Biochemist: The target is the sigma factor-binding protein Crl from Pseudaeromonas, a bacterial protein that helps a sigma factor engage RNA polymerase. The sequence here may be only one domain of it.
Target sequence: MSAMHPNGRHTQDAFMQLGPYLRPEQSDSQRYFFDCLEVCLNLKHEPELREFWGWWLELTPCDSGFAMKSEFGLFSKEGIWEACTPPAKHKAALGASRQQFLGRLEALLTKWQMALVESRPAPASQPDEQPSAEPA
The binder is a minibinder of 67 residues built from three helices.
Starting binder sequence: SPSRKEIVEAMKIIFQEVVKEYPDLSKDELLILFLKYALEVLKDVDSDKVYNYAQRLFIHFYELYRQ

Backbone model:
Amino acid sequence: MSAMHPNGRHTQDAFMQLGPYLRPEQSDSQRYFFDCLEVCLNLKHEPELREFWGWWLELTPCDSGFAMKSEFGLFSKEGIWEACTPPAKHKAALGASRQQFLGRLEALLTKWQMALVESRPAPASQPDEQPSAEPA
Amino acid sequence: SPSRKEIVEAMKIIFQEVVKEYPDLSKDELLILFLKYALEVLKDVDSDKVYNYAQRLFIHFYELYRQ
């Protein structure tokens, strides 16, 4: 059964109620972008220039509800997410933070009779999609 | 357009007003309001830049506040 998606304003308002993570300038009815800063890398820097380990998450509508992509990474002082693997000592806190958000998101989507589906294929099921890109 | 120090000072004032007006709100609810007011006060600054500074500054201000 295809999901009945609410209109974009109603969806955005509901997603804003899940927490302070939605970025409205990077979101519209075709995709919703969230991020969260958790662990400061450089406390000795001025507060507005500090960098953080955290996560981002992107939702795109699909037939069953929303497809999801998410990564842990580094929020740089330039305000750009960089694909850096967080130190192992922070992975539990980062995972817990994102899981708390995911729990609220899943509860909301369940009320809408929608599923949350990972959009990234499982690595074992996906052939190398980088065709002539150089091997390492 | 405002300097980095002017942005920081404005956000400090916004944080102080938000926690004074809404002392019973959770951290997440305070951040939501803080972001809303930061965008309103700094409407002549790129909104992504406002969000970036606001997230970092809120973490700092909130740590001080809860002590």
How does it sit on the target?

Structural biologist: Helix 3 lies across the middle of the site. The binder's Arg56 hydrogen-bonds to the target's backbone at Glu48, Arg50, Ser76 and Lys77, while Leu57 and His60 pack on Pro47, and Ile59 packs on Leu37 and Phe52. Tyr51 rests on the target's Arg23 and Pro24. From helix 1, Arg4 forms a salt bridge with the target's Glu48, and Val8 packs there too. From helix 2, Asp28, Leu31 and Ile32 meet the target's Pro20. All of this is computed: the structures are models, and every shift in binding is a prediction, not a measurement. Each step alters the running best, and a change is carried forward only if it improves on it.

Biochemist: The first step is R4A/I32W, one change on helix 1 and one on helix 2. What happens?

Structural biologist: A large predicted loss, so the starting design remains the running best. Arg4 held the target's Glu48 and Leu49, and Ile32 packed on Gly19 and Pro20. The new model is too uncertain to show what replaces those contacts. Alanine has no charge to pair with Glu48, which may contribute, but the two changes can't be separated.

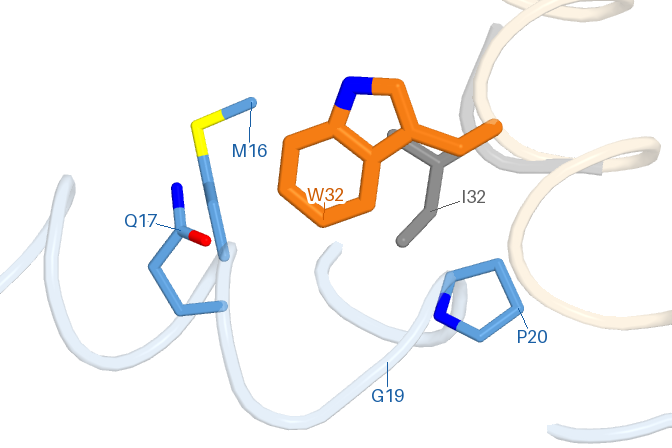
Close-up of I32W, with the old side chain in gray, the new one in orange and the target's Met16, Gln17, Gly19 and Pro20 in blue. Throughout, dashed lines are the polar contacts of just the one model drawn; only those that persist from model to model count as bonds in the text.

Biochemist: Next, H60V alone, near the end of helix 3.

Structural biologist: This is a far poorer predicted binder, and it is set aside. His60 packed on the target's Pro47 and hydrogen-bonded to Arg50. Valine's side chain can't form a hydrogen bond, which probably matters, though the binder is no longer placed reliably enough to check.

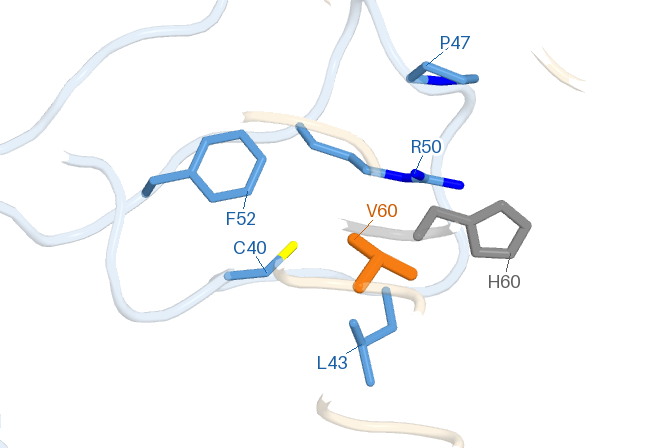
Close-up of H60V beside the target's Cys40, Leu43, Pro47, Arg50 and Phe52.

Biochemist: Then three changes on helix 3: Y53F/R56K/H60K.

Structural biologist: Again the predicted loss is large, and the running best stands. Tyr53 only grazed the target's Glu48, whereas Arg56 reached four backbone positions. Lysine keeps the positive charge but has fewer groups for hydrogen bonding, a likely handicap at 56. The model is unreliable, and the three effects remain tangled.

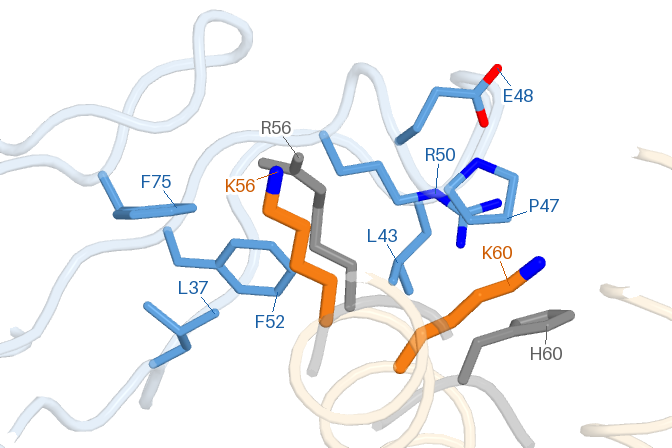
Close-up of R56K and H60K with the target's Leu37, Leu43, Pro47, Glu48, Arg50, Phe52 and Phe75.

Biochemist: What about R4H/L31F, on helices 1 and 2?

Structural biologist: It falls far behind the running best and is dropped. Arg4 paired with the target's Glu48, and Leu31 packed on Pro20. Histidine is a less dependable positive charge than arginine, so a weaker pairing is plausible. No trustworthy pose shows either new side chain, and either change could be to blame.

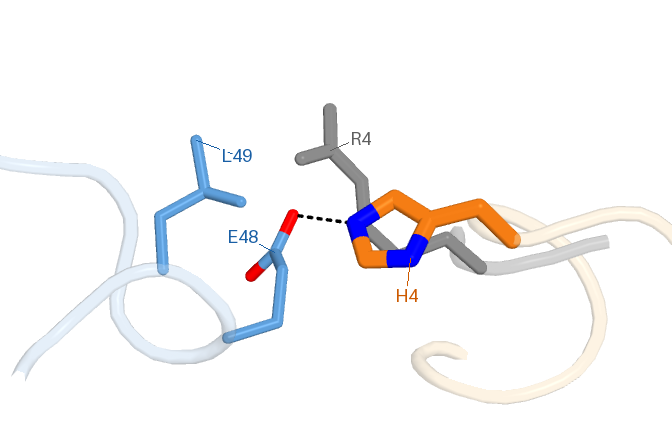
Close-up of R4H beside the target's Glu48 and Leu49.

Biochemist: Now L31H by itself, on helix 2.

Structural biologist: A large predicted gain, and His31 is carried forward. The contact at 31 looks much the same, since leucine and histidine both pack on the target's Pro20. The differences appear elsewhere: the binder's Tyr51 now hydrogen-bonds to Asp35 and to the backbone of Tyr21, and packs on Leu22, while Arg56 no longer packs on Arg50. Those added Tyr51 contacts may explain part of the gain, but the contact at 31 does not account for its size.

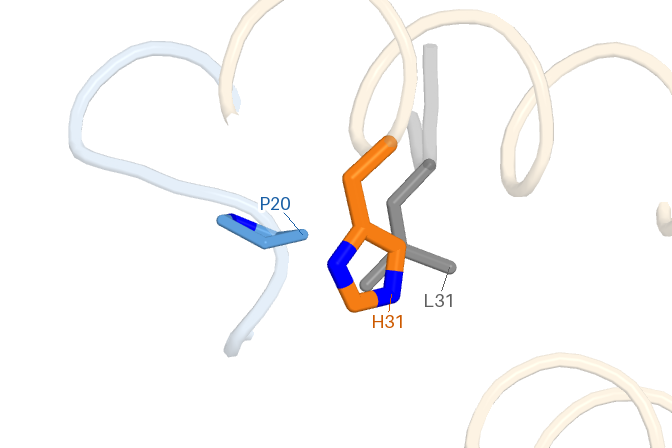
Close-up of L31H beside the target's Pro20.

Biochemist: On that design, H31A/Q55F/L57I: one change on helix 2, two on helix 3.

Structural biologist: The predicted loss is large, so His31 stays. Before the step, His31 packed on the target's Pro20, Gln55 packed on Leu37 and hydrogen-bonded to the backbone of Pro20, and Leu57 packed on Pro47 and Glu48. Phenylalanine can't replace Gln55's side-chain hydrogen bond, which may hurt. With no dependable pose, the blame can't be divided.

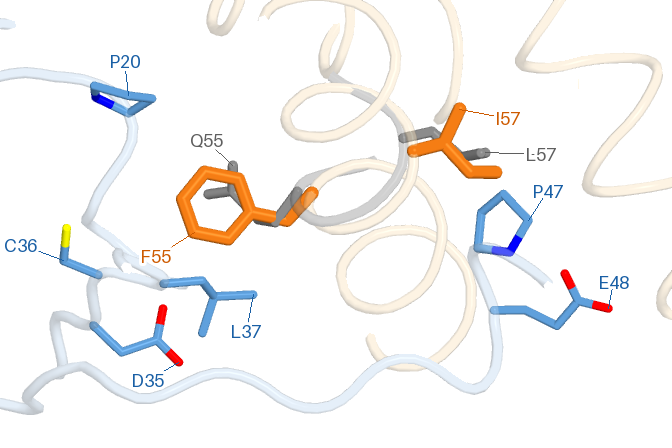
Close-up of Q55F and L57I with the target's Pro20, Asp35, Cys36, Leu37, Pro47 and Glu48.

Biochemist: D48E comes next, at the start of helix 3.

Structural biologist: Predicted binding is essentially unchanged, and Asp48 is kept. Aspartate already formed a salt bridge with the target's Arg23 and packed on Glu25. Glutamate does both and adds a hydrogen bond to Gln26. Meanwhile, the binder's Tyr51 trades its hydrogen bond to Asp35 for one to the backbone of Leu22. Either acid seems to suit Arg23, presumably because both are negative.

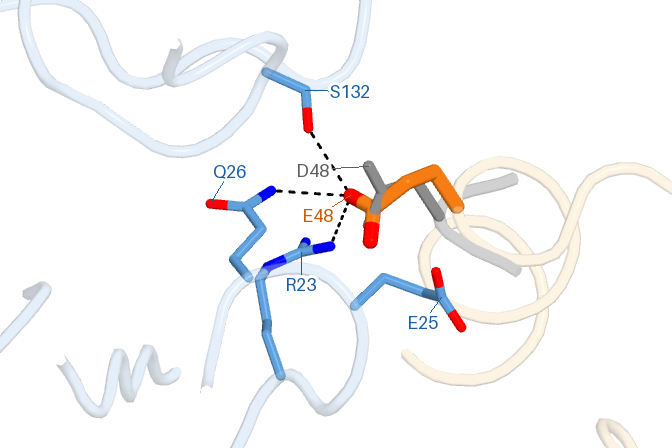
Close-up of D48E with the target's Arg23, Glu25, Gln26 and Ser132.

Biochemist: And R4H/L35Y/L57M, with one change on each helix?

Structural biologist: It is a much poorer predicted binder, and nothing is kept. Arg4 had its salt bridge with the target's Glu48, Leu35 made only slight contact with Pro20, and Leu57 packed on Pro47 and Glu48. Weaker charge pairing at 4 is again a possible factor, but the pose is unclear and no single change can be singled out.

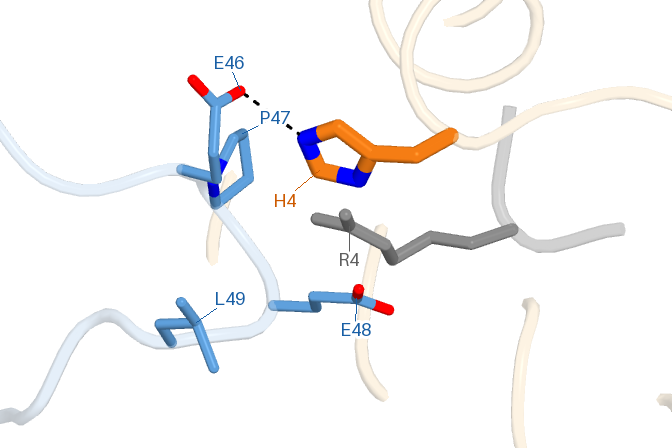
Close-up of R4H with the target's Glu46, Pro47, Glu48 and Leu49.

Biochemist: R4E/Y51W touches helices 1 and 3.

Structural biologist: Another large predicted loss; the running best holds. This time the pose can be read. Glu4 has no steady contact with the target, and like charges offer a simple reason, since Arg4's partner was Glu48. Trp51 still packs on the target's Leu22, Arg23 and Pro24, but the hydrogen bonds Tyr51 made to Asp35 and the backbone of Tyr21 are gone. How much each change costs is unknown.

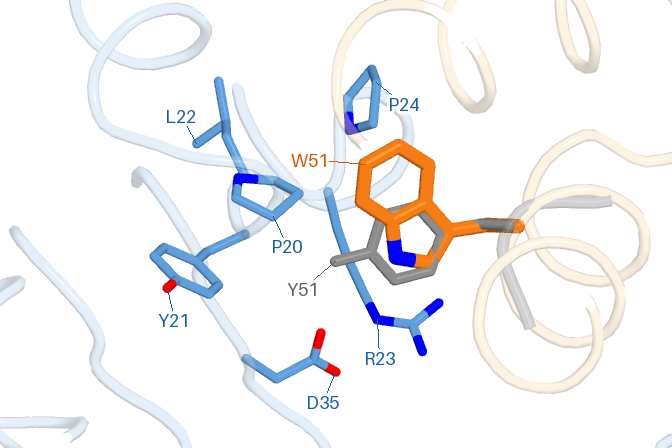
Close-up of Y51W with the target's Pro20, Tyr21, Leu22, Arg23, Pro24 and Asp35.

Biochemist: P2L sits in the loop before helix 1.

Structural biologist: No real predicted difference, so Pro2 remains. Neither proline nor leucine makes steady contact with the target, which fits the flat result.

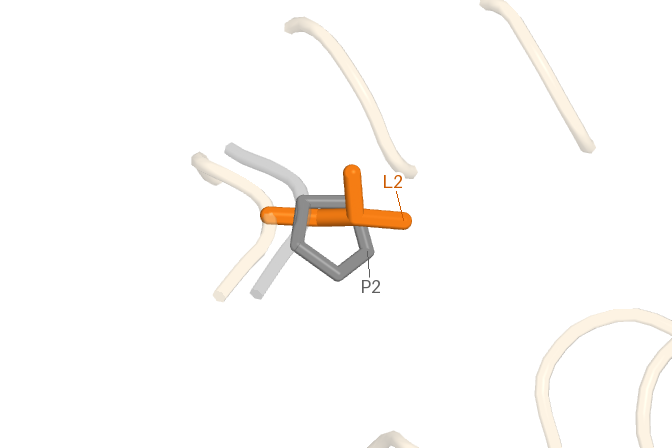
Close-up of P2L, with no target residue close enough to be drawn.

Biochemist: R4Y/V8N/D28Y alters two positions on helix 1 and one on helix 2.

Structural biologist: Predicted binding drops sharply, and the step is rejected. Arg4 paired with the target's Glu48, Val8 packed on that same residue, and Asp28 held a salt bridge with Arg104. Tyrosine is normally uncharged, so both pairings would be lost, a reasonable partial explanation. The pose is too uncertain to confirm it or to weigh the three changes.

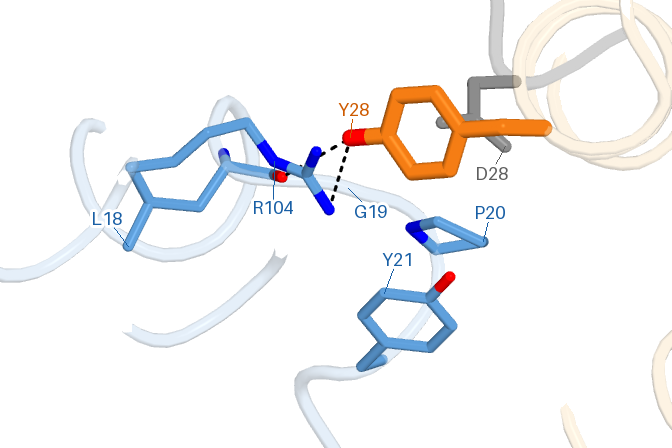
Close-up of D28Y with the target's Leu18, Gly19, Pro20, Tyr21 and Arg104.

Biochemist: E9S/D48E/K49L combines one change on helix 1 with two on helix 3.

Structural biologist: A predicted gain, and all three are carried forward. Glu48 again holds the target's Arg23, packs on Glu25 and hydrogen-bonds to Gln26, and Tyr51 again swaps Asp35 for the backbone of Leu22. Yet D48E alone made no real difference. Positions 9 and 49 make no steady contact before or after, so the contacts leave the improvement unexplained.

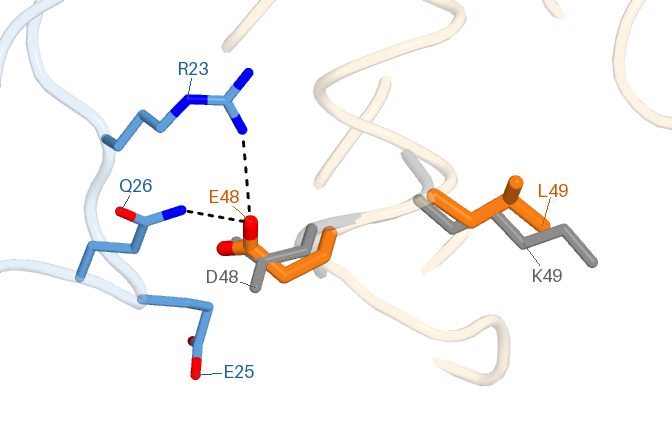
Close-up of D48E and K49L with the target's Arg23, Glu25 and Gln26.

Biochemist: K43S is in the loop between helices 2 and 3.

Structural biologist: The prediction hardly moves, and Lys43 stays. Neither side chain makes steady contact with the target, so a neutral result is unsurprising.

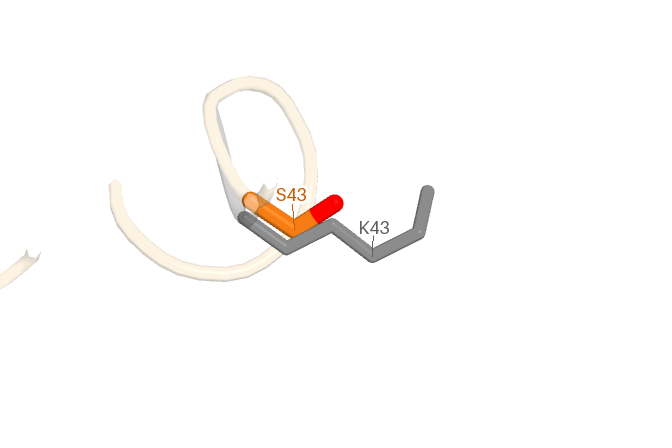
Close-up of K43S, with no target residue close enough to be drawn.

Biochemist: Now E48R/L57V, both on helix 3.

Structural biologist: This is a poorer predicted binder, by a clear margin, and it is not kept. Arg48 puts a positive charge near the target's Arg23, where Glu48 had a salt bridge, so repulsion is a likely contributor. Val57 still packs on the target's Pro47 and Glu48. Nearby, Ser47 loses its packing on Glu25, and Tyr51 loses contacts with Tyr21 and Leu22. The pairing of changes still prevents a firm verdict on either.

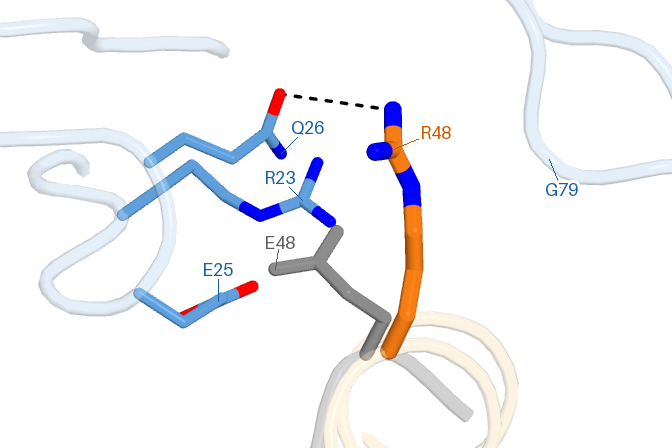
Close-up of E48R with the target's Arg23, Glu25, Gln26 and Gly79.

Biochemist: L39A/Q55K changes helix 2 and the middle of helix 3.

Structural biologist: A predicted gain, so both join the running best. Leu39 had only grazed the target's Pro24, and Ala39 makes no steady contact. Gln55 hydrogen-bonded to the backbone of Pro20; Lys55 keeps that, adds one to the backbone of Asp35, and forms a salt bridge with Asp35. Opposite charges make Lys55 a plausible source of the gain, though L39A came with it. There is a cost: Glu48 loses its contacts with Arg23, Glu25 and Gln26.

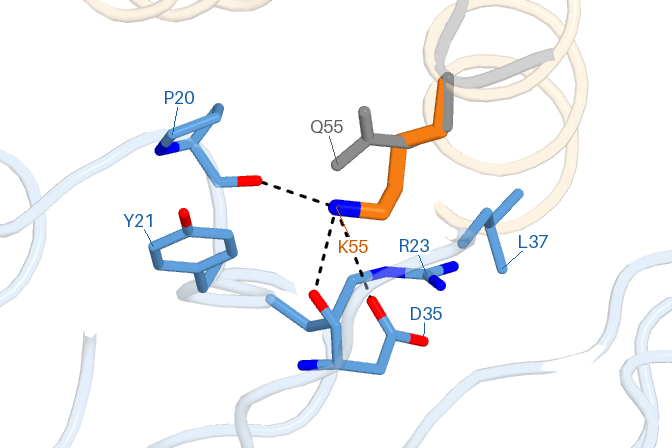
Close-up of Q55K with the target's Pro20, Tyr21, Arg23, Asp35 and Leu37.

Biochemist: What does V8P/L35F/N52R do, with one change per helix?

Structural biologist: It brings a large predicted loss, and the running best is untouched. Val8 packed on the target's Glu48, Leu35 on Pro20, and Asn52 packed on Phe75 and hydrogen-bonded to Arg23. Proline tends to disrupt a helix, so V8P may do harm, but the other two changes could matter as much, and the pose is not reliable.

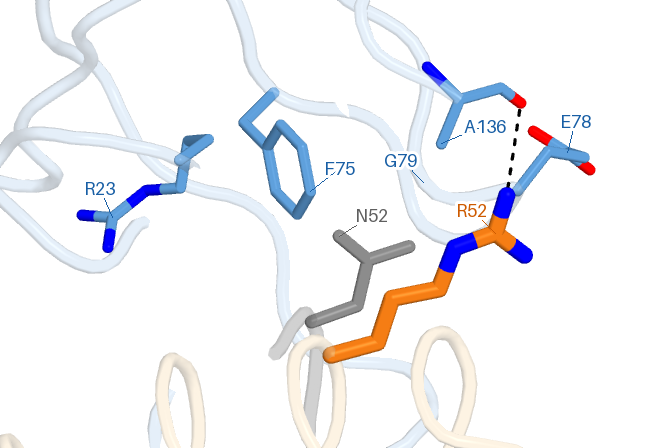
Close-up of N52R with the target's Arg23, Phe75, Glu78, Gly79 and Ala136.

Biochemist: And S47Y/Y51E, both on helix 3?

Structural biologist: Far poorer in the predictions, so Ser47 and Tyr51 stay. Glu51 gains a salt bridge with the target's Arg23 but gives up Tyr51's packing on Pro24 and Glu25. Tyr47 merely grazes Pro24, where Ser47 had packed on Glu25. Asn52 also loses its hydrogen bond to Arg23, and Lys55 its bonds to the backbone of Pro20 and Asp35. The new charge pair apparently doesn't repay these losses, whichever change causes them.

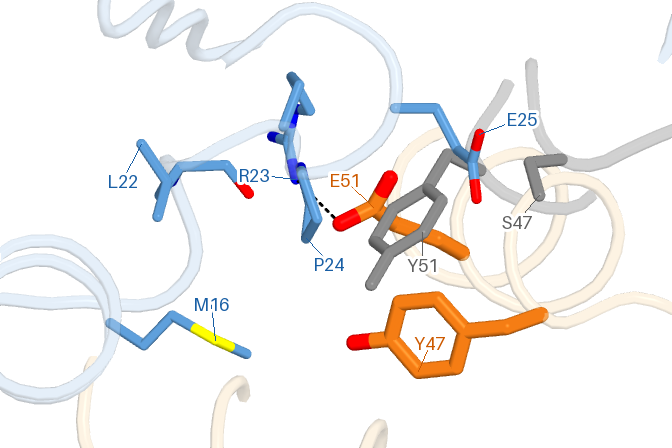
Close-up of S47Y and Y51E with the target's Met16, Leu22, Arg23, Pro24 and Glu25.

Biochemist: Which design is best overall?

Structural biologist: The one that took on L39A/Q55K. Relative to the start it carries E9S, L31H, L39A, D48E, K49L and Q55K, and its predicted binding is far better.
Best binder sequence: SPSRKEIVSAMKIIFQEVVKEYPDLSKDELHILFLKYAAEVLKDVDSELVYNYAKRLFIHFYELYRQ

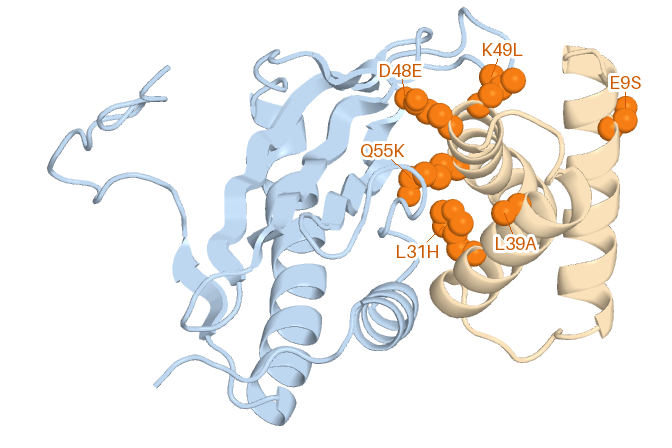
The whole complex, with the target in pale blue, the binder in pale orange and the side chains that differ from the start as orange spheres.

Biochemist: So what does this target want from a binder?

Structural biologist: The predictions favor a helix 3 that mixes charge, hydrogen bonding and packing. Position 56 appears to want arginine, for the target's backbone around Glu48 to Lys77; lysine was tried only alongside other changes. Position 60 favors histidine, since valine alone costs a lot. At 55, lysine looks well matched to the target's Asp35, with some doubt because L39A came too. Tyrosine at 51 and leucine at 57 are the safer choices, though their replacements were never tested alone. Position 48 accepts either acid; arginine there is suspect beside the target's Arg23.

On helix 1, arginine at 4 suits the target's Glu48, and every step that replaced it lost heavily, always in company. On helix 2, histidine at 31 is the clearest single improvement, while aspartate at 28 can pair with the target's Arg104.

What to avoid is putting like charges together, giving up hydrogen bonds to the target's backbone, or trading Tyr51's packing for a charge. Positions 2 and 43, away from the interface, tolerate the single changes tried. The gain that came with E9S/D48E/K49L is a reminder that contacts don't explain everything.